Client: The target is a pyrin domain-containing protein from Percomorphaceae: MATPKQVLFGTLEDLGKDDFKHFKWLLQQEEIVEGFPAIPKCRLEKANRMDTVDQMVQTYSMNAIKVTRMVLGEMKQNDLLEKLSNTISEPTENNKSRKFKTSPRDLH

The starting minibinder is: SLTEEELAEMVVGYSDDEVQRLARRMAREIAREYERRYGKDEKRGRRVFLLAAFYYYQFFLDLREKARAAQ

Backbone model:
């Protein structure tokens, strides 16, 4: 089972150089990470992809994947969003269906 | 209405933070004009602002590097 850090690192590795710069810049903007703290510039300015994953996990903990989705959505990275969803669902076929045990009614 | 040369002279001494503040200031003007033209929409206004801010940030950083290389 892939850890959150492994999942995030794979996602950031799929970003090209310019898209990675854009991703990091967005993490610093209060307007995109609403509901979560923005990561200060000093923590990101020289961060490579793994450093950035470390900062995200340290800052967002269990919400790191959710924040990644928010940023990728702003960047219109739909292929990566789909790939990320498939990665977190891959442990079993049943998790992929989403129409089984975690029905909308469980959210009441 | 500043020329590229005048902008270069302005930003050559800027820190990254000063470049970002300038870029965000320019982006606010773009977002204000977008809102005036197309009406208020919080989600689209934010998207316009963030796209413009990132564009101007990259633009002014590049302009600063070119200006410093020419000194």
């Amino acid at each position: 089972m892939a850890t959150p850090k492994q999942v995030l690192f794979g996602t950031l590795e799929d970003l090209g150089k310019d898209d990675f710069k854009h991703f990091k810049w967005l993490l610093q903007q209060e307007e995109i990470v609403e509901g979560f703290p923005a990561i200060p510039k000093c923590r990101l300015e020289k961060a490579n992809r793994m450093d950035t994953v470390d900062q995200m996990v340290q800052t967002y903990s269990m919400n790191a994947i959710k924040v990644t989705r928010m940023v990728l959505g702003e960047m219109k990275q739909n292929d990566l969003l789909e790939k990320l969803s498939n990665t977190i669902s891959e442990p079993t076929e049943n998790n992929k269906s989403r129409k089984f045990k975690t029905s909308p009614r469980d959210l009441h | 209405s500043l020329t590229e040369e005048e902008l270069a002279e302005m930003v050559v001494g800027y820190s990254d933070d000063e470049v970002q503040r300038l870029a965000r200031r320019m982006a606010r003007e773009i977002a204000r004009e977008y809102e005036r033209r197309y009406g208020k929409d919080e989600k689209r206004g934010r998207r316009v602002f963030l796209l413009a801010a990132f564009y101007y940030y990259q633009f002014f950083l590049d302009l600063r590097e070119k200006a410093r290389a020419a000194q």

Consultant: Every structure and effect described here comes from computational prediction, not measurement.

Client: In the binder, Q20 hydrogen-bonds to target W25, and R28 has no stable contact. Binder R47 forms a salt bridge with target E74, hydrogen-bonds to its backbone and lies against the like-charged K76. Assume Q20D, R28E and R47E are introduced. Is binding predicted to drop?

Consultant: Yes, it is predicted to drop, so the start remains the working design. The variant has no reliable pose. Placing a negative charge beside target E74 may cause repulsion, but the three substitutions cannot be judged separately.

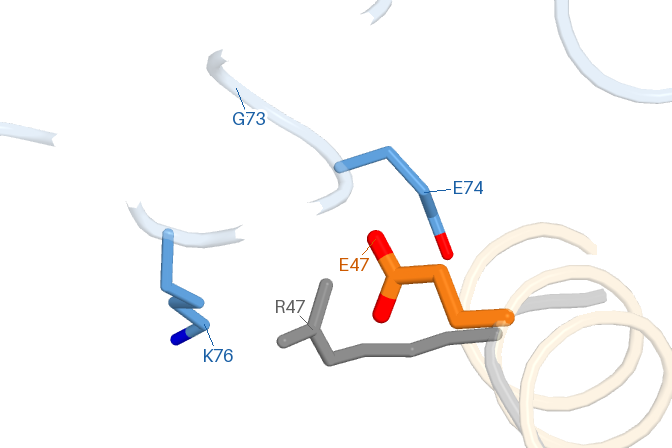
R47E overlaid on the earlier pose near target G73, E74 and K76, with the old side chain gray, the new one orange and target residues blue. Dashes in these pictures mark polar contacts in a single prediction; a bond that most other predictions lack is treated as absent in the text.

Client: Binder F49, in helix 3, rests against target E31. Is F49H neutral for binding?

Consultant: No, it is predicted to be detrimental, and the binder's placement becomes uncertain. The smaller, more polar histidine may cover the carbon portion of target E31 less well.

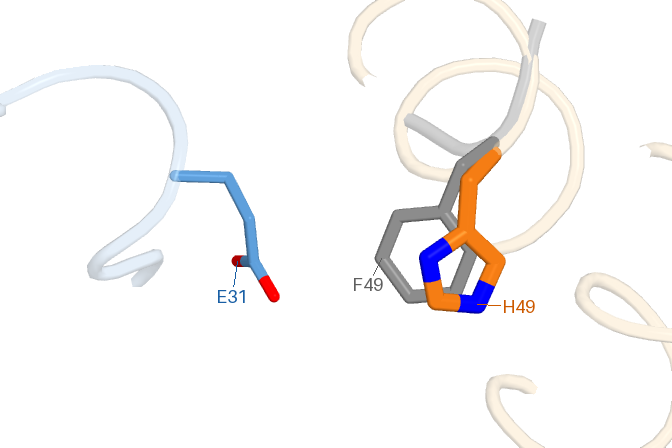
F49H overlaid on the earlier pose beside target E31.

Client: Binder L50 nestles among target W25, Q29, E31 and E74. Suppose L50Y is introduced. What happens to binding?

Consultant: It is expected to weaken. No dependable pose emerges, but a bulky phenol ring probably fits poorly in a space that suits leucine.

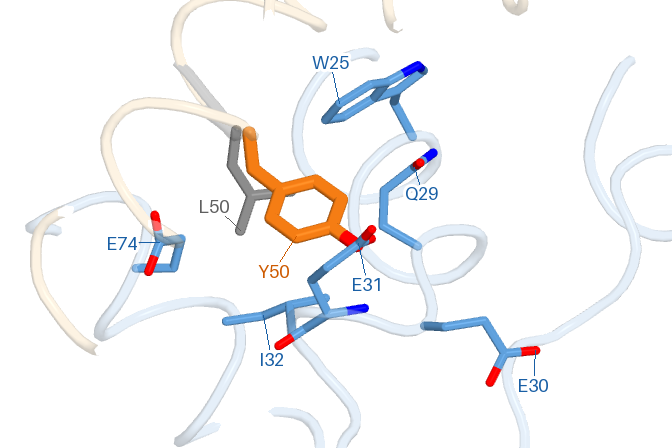
L50Y overlaid on the earlier pose among target W25, Q29, E31 and E74.

Client: Binder F54, also in helix 3, touches target K21, H22 and W25. After F54Y, does binding go down?

Consultant: No, predicted binding rises sharply, and this becomes the working design. Y54 keeps the packing against target H22 and W25, leaves K21 and gains a hydrogen bond to the H22 backbone. The pose shifts, and binder D16 no longer sits near the like-charged target E45. The added hydroxyl plausibly anchors the ring while preserving its aromatic packing.

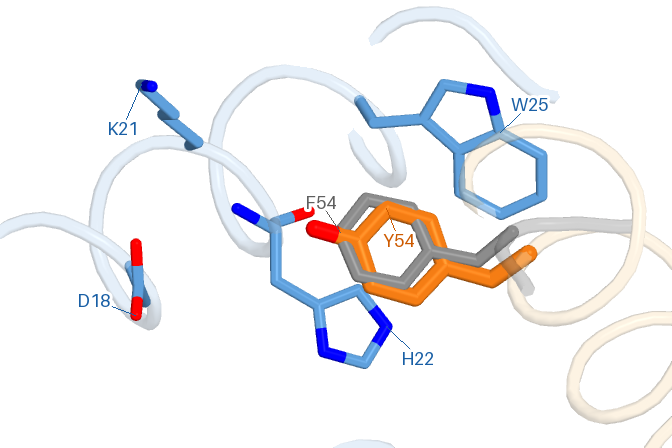
F54Y with target D18, K21, H22 and W25.

Client: Binder Q20 hydrogen-bonds to target W25, while binder R24 hydrogen-bonds to target Q29 and forms a salt bridge with E31. Binder R46 leans on that same glutamate. What is the likely effect of Q20T, R24M and R46S?

Consultant: A large predicted loss in binding, with no trustworthy pose. Removing both arginines from around the acidic target E31 is a plausible cause, though Q20T may contribute.

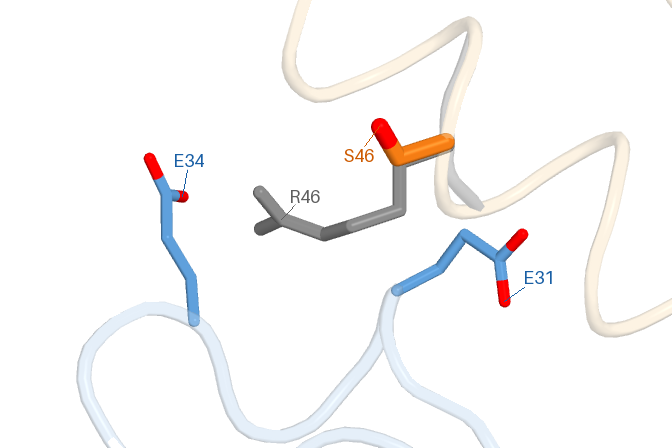
R46S overlaid on the earlier pose near target E31 and E34.

Client: Binder R24 engages target Q29 and E31, binder R47 meets target E74 and K76, and binder Y54 contacts target H22 and W25. Evaluate the effect of R24Q, R47I and Y54F on affinity.

Consultant: Predicted affinity decreases greatly, and the new contacts are uncertain. These substitutions remove the charges behind the salt bridges along with the helpful tyrosine hydroxyl, so the cost may be shared.

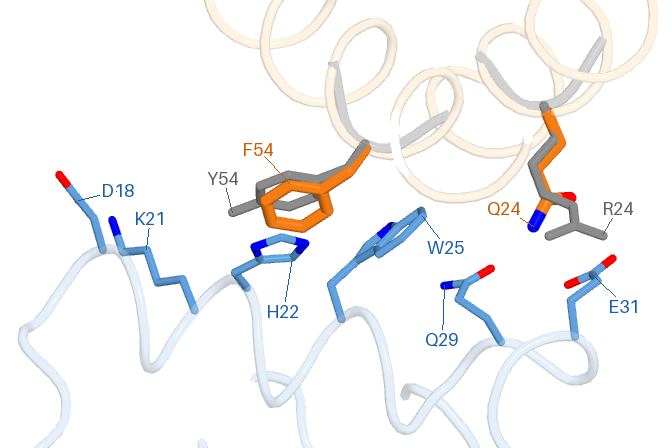
Y54F and R24Q overlaid on the earlier pose near target H22, W25, Q29 and E31.

Client: Binder A53, in helix 3, sits against target W25. Assume A53E is introduced. Is binding predicted to drop?

Consultant: Yes, it is predicted to drop steeply, leaving no clear binding arrangement. Alanine's methyl group can lie close to the tryptophan ring, whereas glutamate probably crowds it and buries a charge.

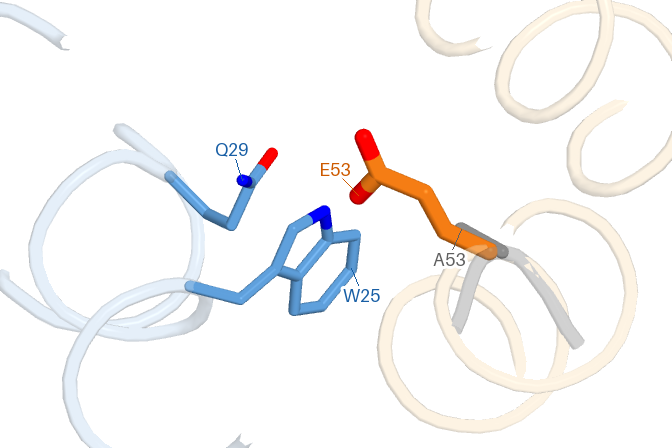
A53E overlaid on the earlier pose beside target W25 and Q29.

Client: Binder D17 grazes target K41, binder E42 has no consistent partner, and binder R47 pairs with target E74 beside K76. Are D17R, E42V and R47L together neutral?

Consultant: No, they are predicted to be highly detrimental, and the binder cannot be placed reliably. Leucine cannot hydrogen-bond through its side chain to target E74, and the new arginine might repel target K41, but neither effect is isolated.

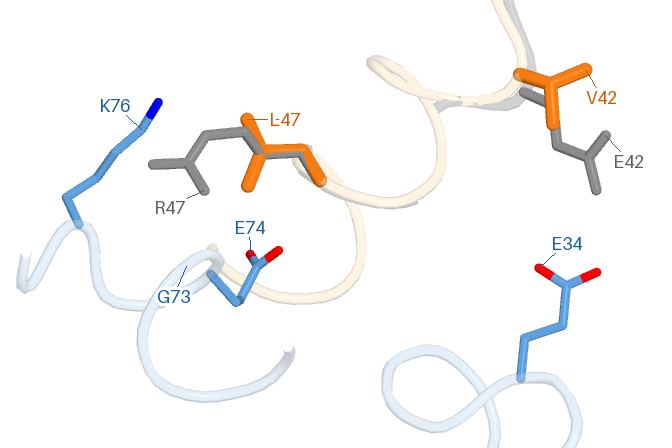
R47L and E42V overlaid on the earlier pose near target E34, E74 and K76.

Client: Binder Q20, A53 and Y54 all meet target W25, and the tyrosine also bonds to target H22. Suppose Q20F, A53L and Y54R are introduced. What happens?

Consultant: Binding is expected to weaken greatly, with no settled pose. Extra bulk and the loss of the tyrosine ring may together spoil the fit around target W25.

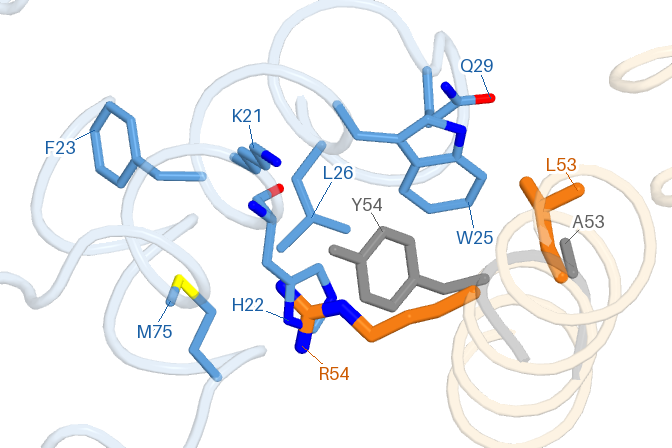
Y54R and A53L overlaid on the earlier pose near target H22, W25 and Q29.

Client: Binder R47, in helix 3, has its salt bridge and backbone hydrogen bond with target E74, and touches K76. After R47H, does binding go down?

Consultant: No, predicted binding goes up, and R47H joins F54Y in the working design. H47 hydrogen-bonds to target E74 and rests against it, without contacting K76. A mostly uncharged histidine probably keeps a polar link while avoiding repulsion from that lysine, which may outweigh the lost salt bridge.

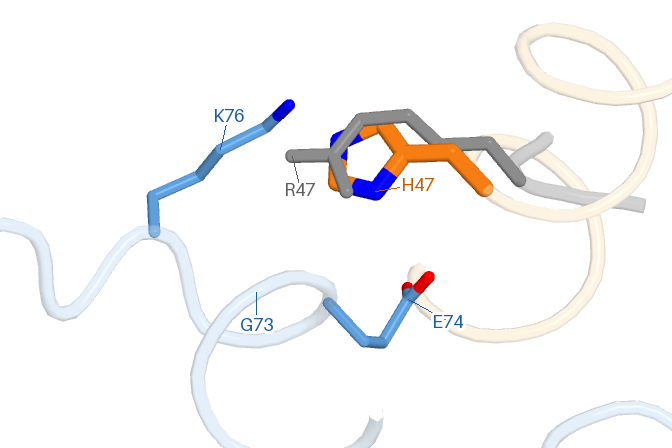
R47H with target G73, E74 and K76.

Client: Binder H47, F49 and Y57 lie against target E74, E31 and W25, respectively. What is the likely effect of H47N, F49N and Y57M?

Consultant: A large loss in computed binding. The pose is unresolved, but replacing three rings at once probably strips packing surface from helix 3.

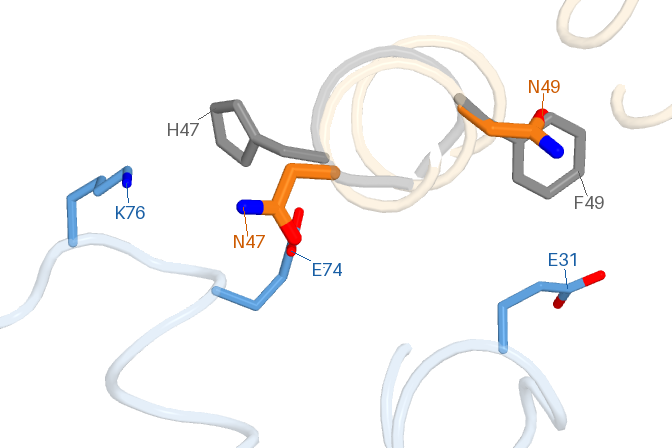
H47N and F49N overlaid on the earlier pose near target E31, E74 and K76.

Client: Binder S15 sits in a loop with no lasting target contact. Evaluate the effect of S15T on affinity.

Consultant: There is no discernible effect on predicted affinity, so the working design keeps serine. T15 also lacks a stable contact, which may explain the tolerance. Binder H47 loses its packing against target E74, at no evident cost.

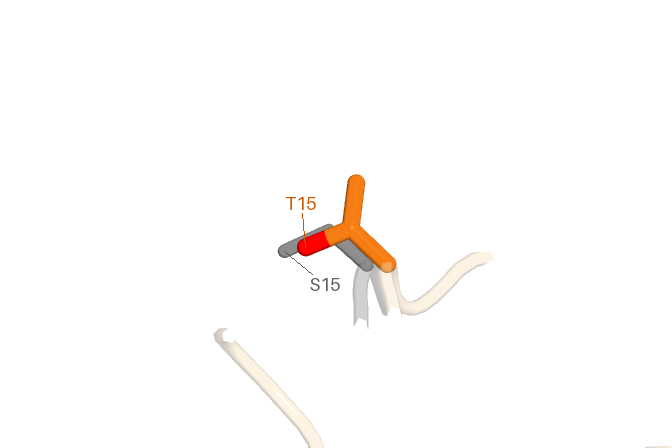
S15T, with no target residue near enough to draw.

Client: Binder R46 touches target E31, and binder H47 bonds to target E74. Binder L50 now lies among target W25, L26, Q29, E31, I32 and E74. Assume R46H, H47Y and L50N are introduced. Is binding predicted to drop?

Consultant: Yes, the predicted drop is large, and no reliable pose remains. Polar asparagine seems ill suited to leucine's partly hydrophobic surroundings, although the other substitutions could matter too.

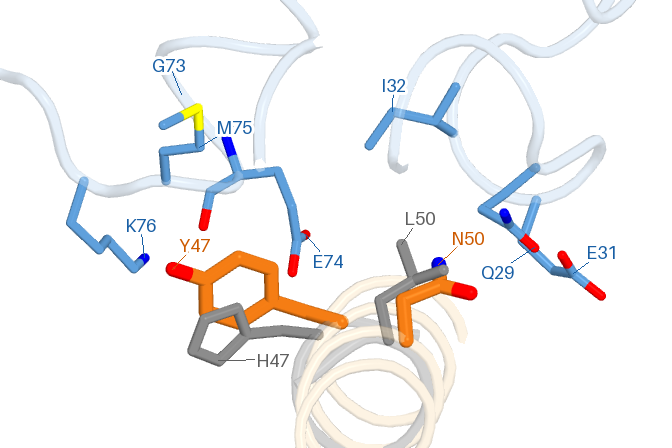
L50N and H47Y overlaid on the earlier pose near target Q29, E31, I32 and E74.

Client: Binder F59, in helix 3, makes no regular contact with the target. Is F59K neutral?

Consultant: No, it is predicted to be detrimental. The pose shifts, yet K59 has no stable target contact either, so direct contacts do not explain the loss. The phenylalanine might support the binder's own fold.

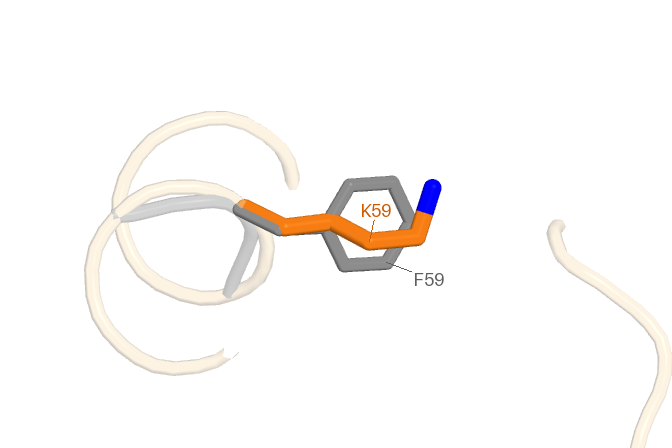
F59K, with no target residue within drawing range.

Client: Binder G45, in helix 3, also lacks a steady partner on the target. Suppose G45A is introduced. What happens to binding?

Consultant: Little change is predicted, and glycine stays. Alanine generally favors helices, but here it gains no target contact and shows no clear benefit.

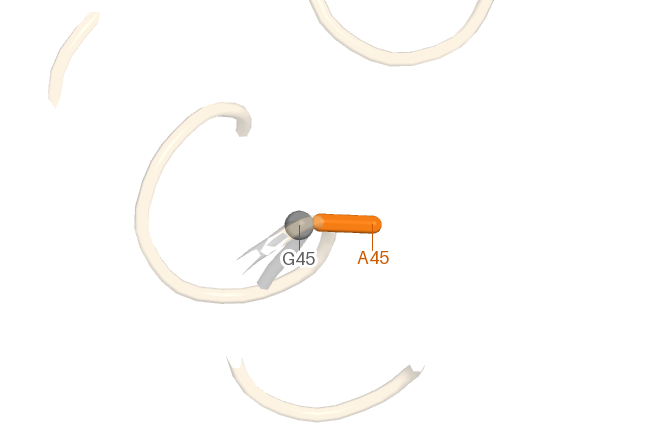
G45A, with no target residue close enough to show.

Client: In the binder's helix 2, Q20 hydrogen-bonds to target W25, while binder A27 and I30 have no persistent target contacts. After Q20N, A27G and I30V, does binding go down?

Consultant: No, predicted binding goes up, and all three enter the working design. N20 keeps the hydrogen bond to target W25, and binder G27 and V30 gain no contacts. The shorter amide or altered helix packing might help, but the contacts do not explain the gain, and no single substitution can take the credit.

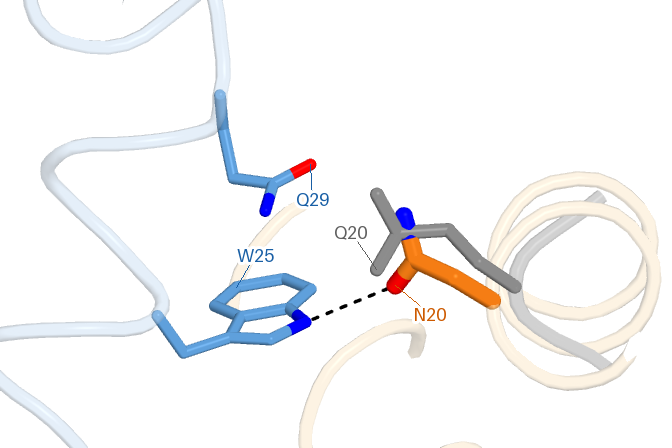
Q20N with target W25 and Q29.

Client: Binder H47 bonds to target E74, while binder F49 and A53 rest on target E31 and W25, respectively. What is the likely effect of H47Y, F49H and A53V?

Consultant: A large predicted loss, with the placement uncertain. F49H is unfavorable alone in the starting design, and the larger tyrosine and valine may add crowding.

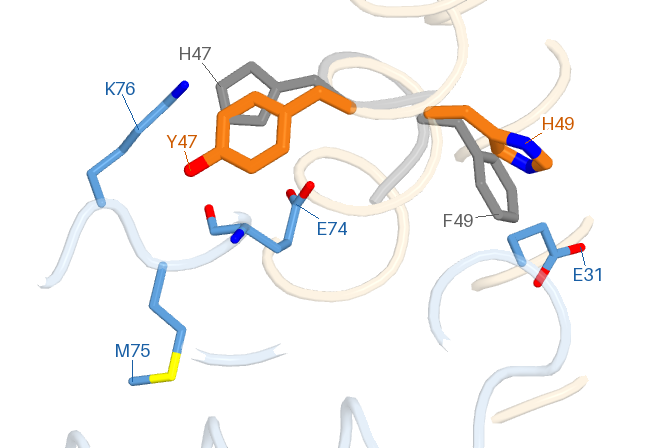
H47Y and F49H overlaid on the earlier pose near target E31, E74 and K76.

Client: Binder G45 still has no stable target contact. Evaluate the effect of G45A on the affinity of the current working design.

Consultant: Predicted affinity is essentially unchanged, so glycine is retained. The added methyl again finds no partner on the target, which probably explains why it matters so little.

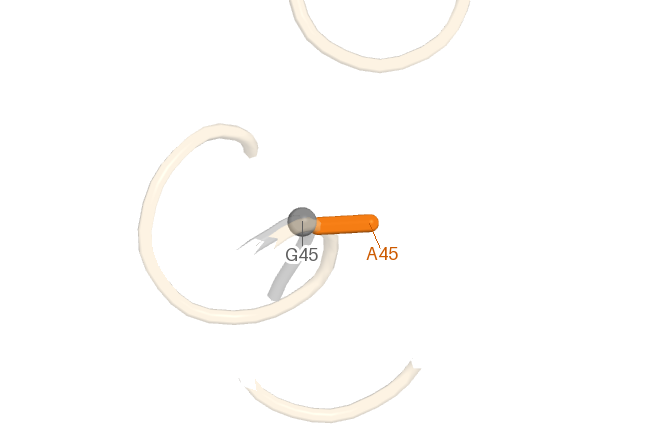
G45A, with no target residue near enough to appear.

Client: Which design is best overall?

Consultant: The one carrying Q20N, A27G, I30V, R47H and F54Y, which is predicted to bind far better than the start: SLTEEELAEMVVGYSDDEVNRLARRMGREVAREYERRYGKDEKRGRHVFLLAAYYYYQFFLDLREKARAAQ

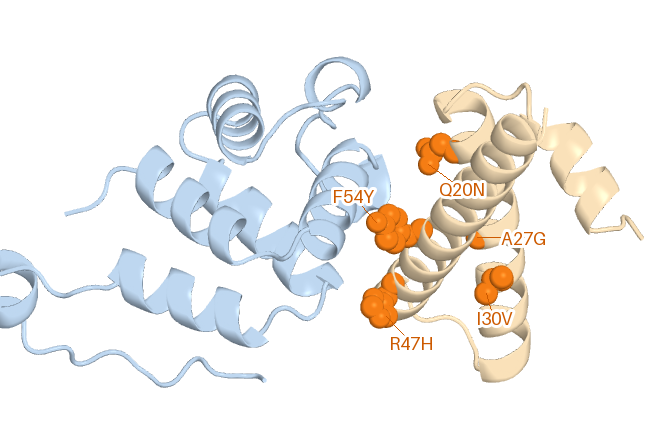
The final complex, with the target pale blue, the binder pale orange and side chains that differ from the start as orange spheres.

Client: What does this target want from a binder?

Consultant: The predictions favor a close fit around target W25. The binder supplies leucine at 50, a small alanine at 53, aromatic rings at 54 and 57, and a hydrogen-bonding amide at 20. Tyrosine at 54 gives the clearest gain, probably by reaching the backbone of target H22.

Around that core, they favor phenylalanine at binder position 49 against target E31, and histidine over arginine at binder position 47, where target E74 neighbors K76. Binder R24 and R46 also meet target E31, and binder D16 pairs with target K41, though the individual value of these three binder residues, like that of binder Y57, is not established.

The predictions argue against glutamate at binder position 53, tyrosine at 50, histidine at 49, and combinations that strip away the partners of target E31 and E74. They also disfavor lysine at binder position 59, so a residue without target contacts is not necessarily free to change.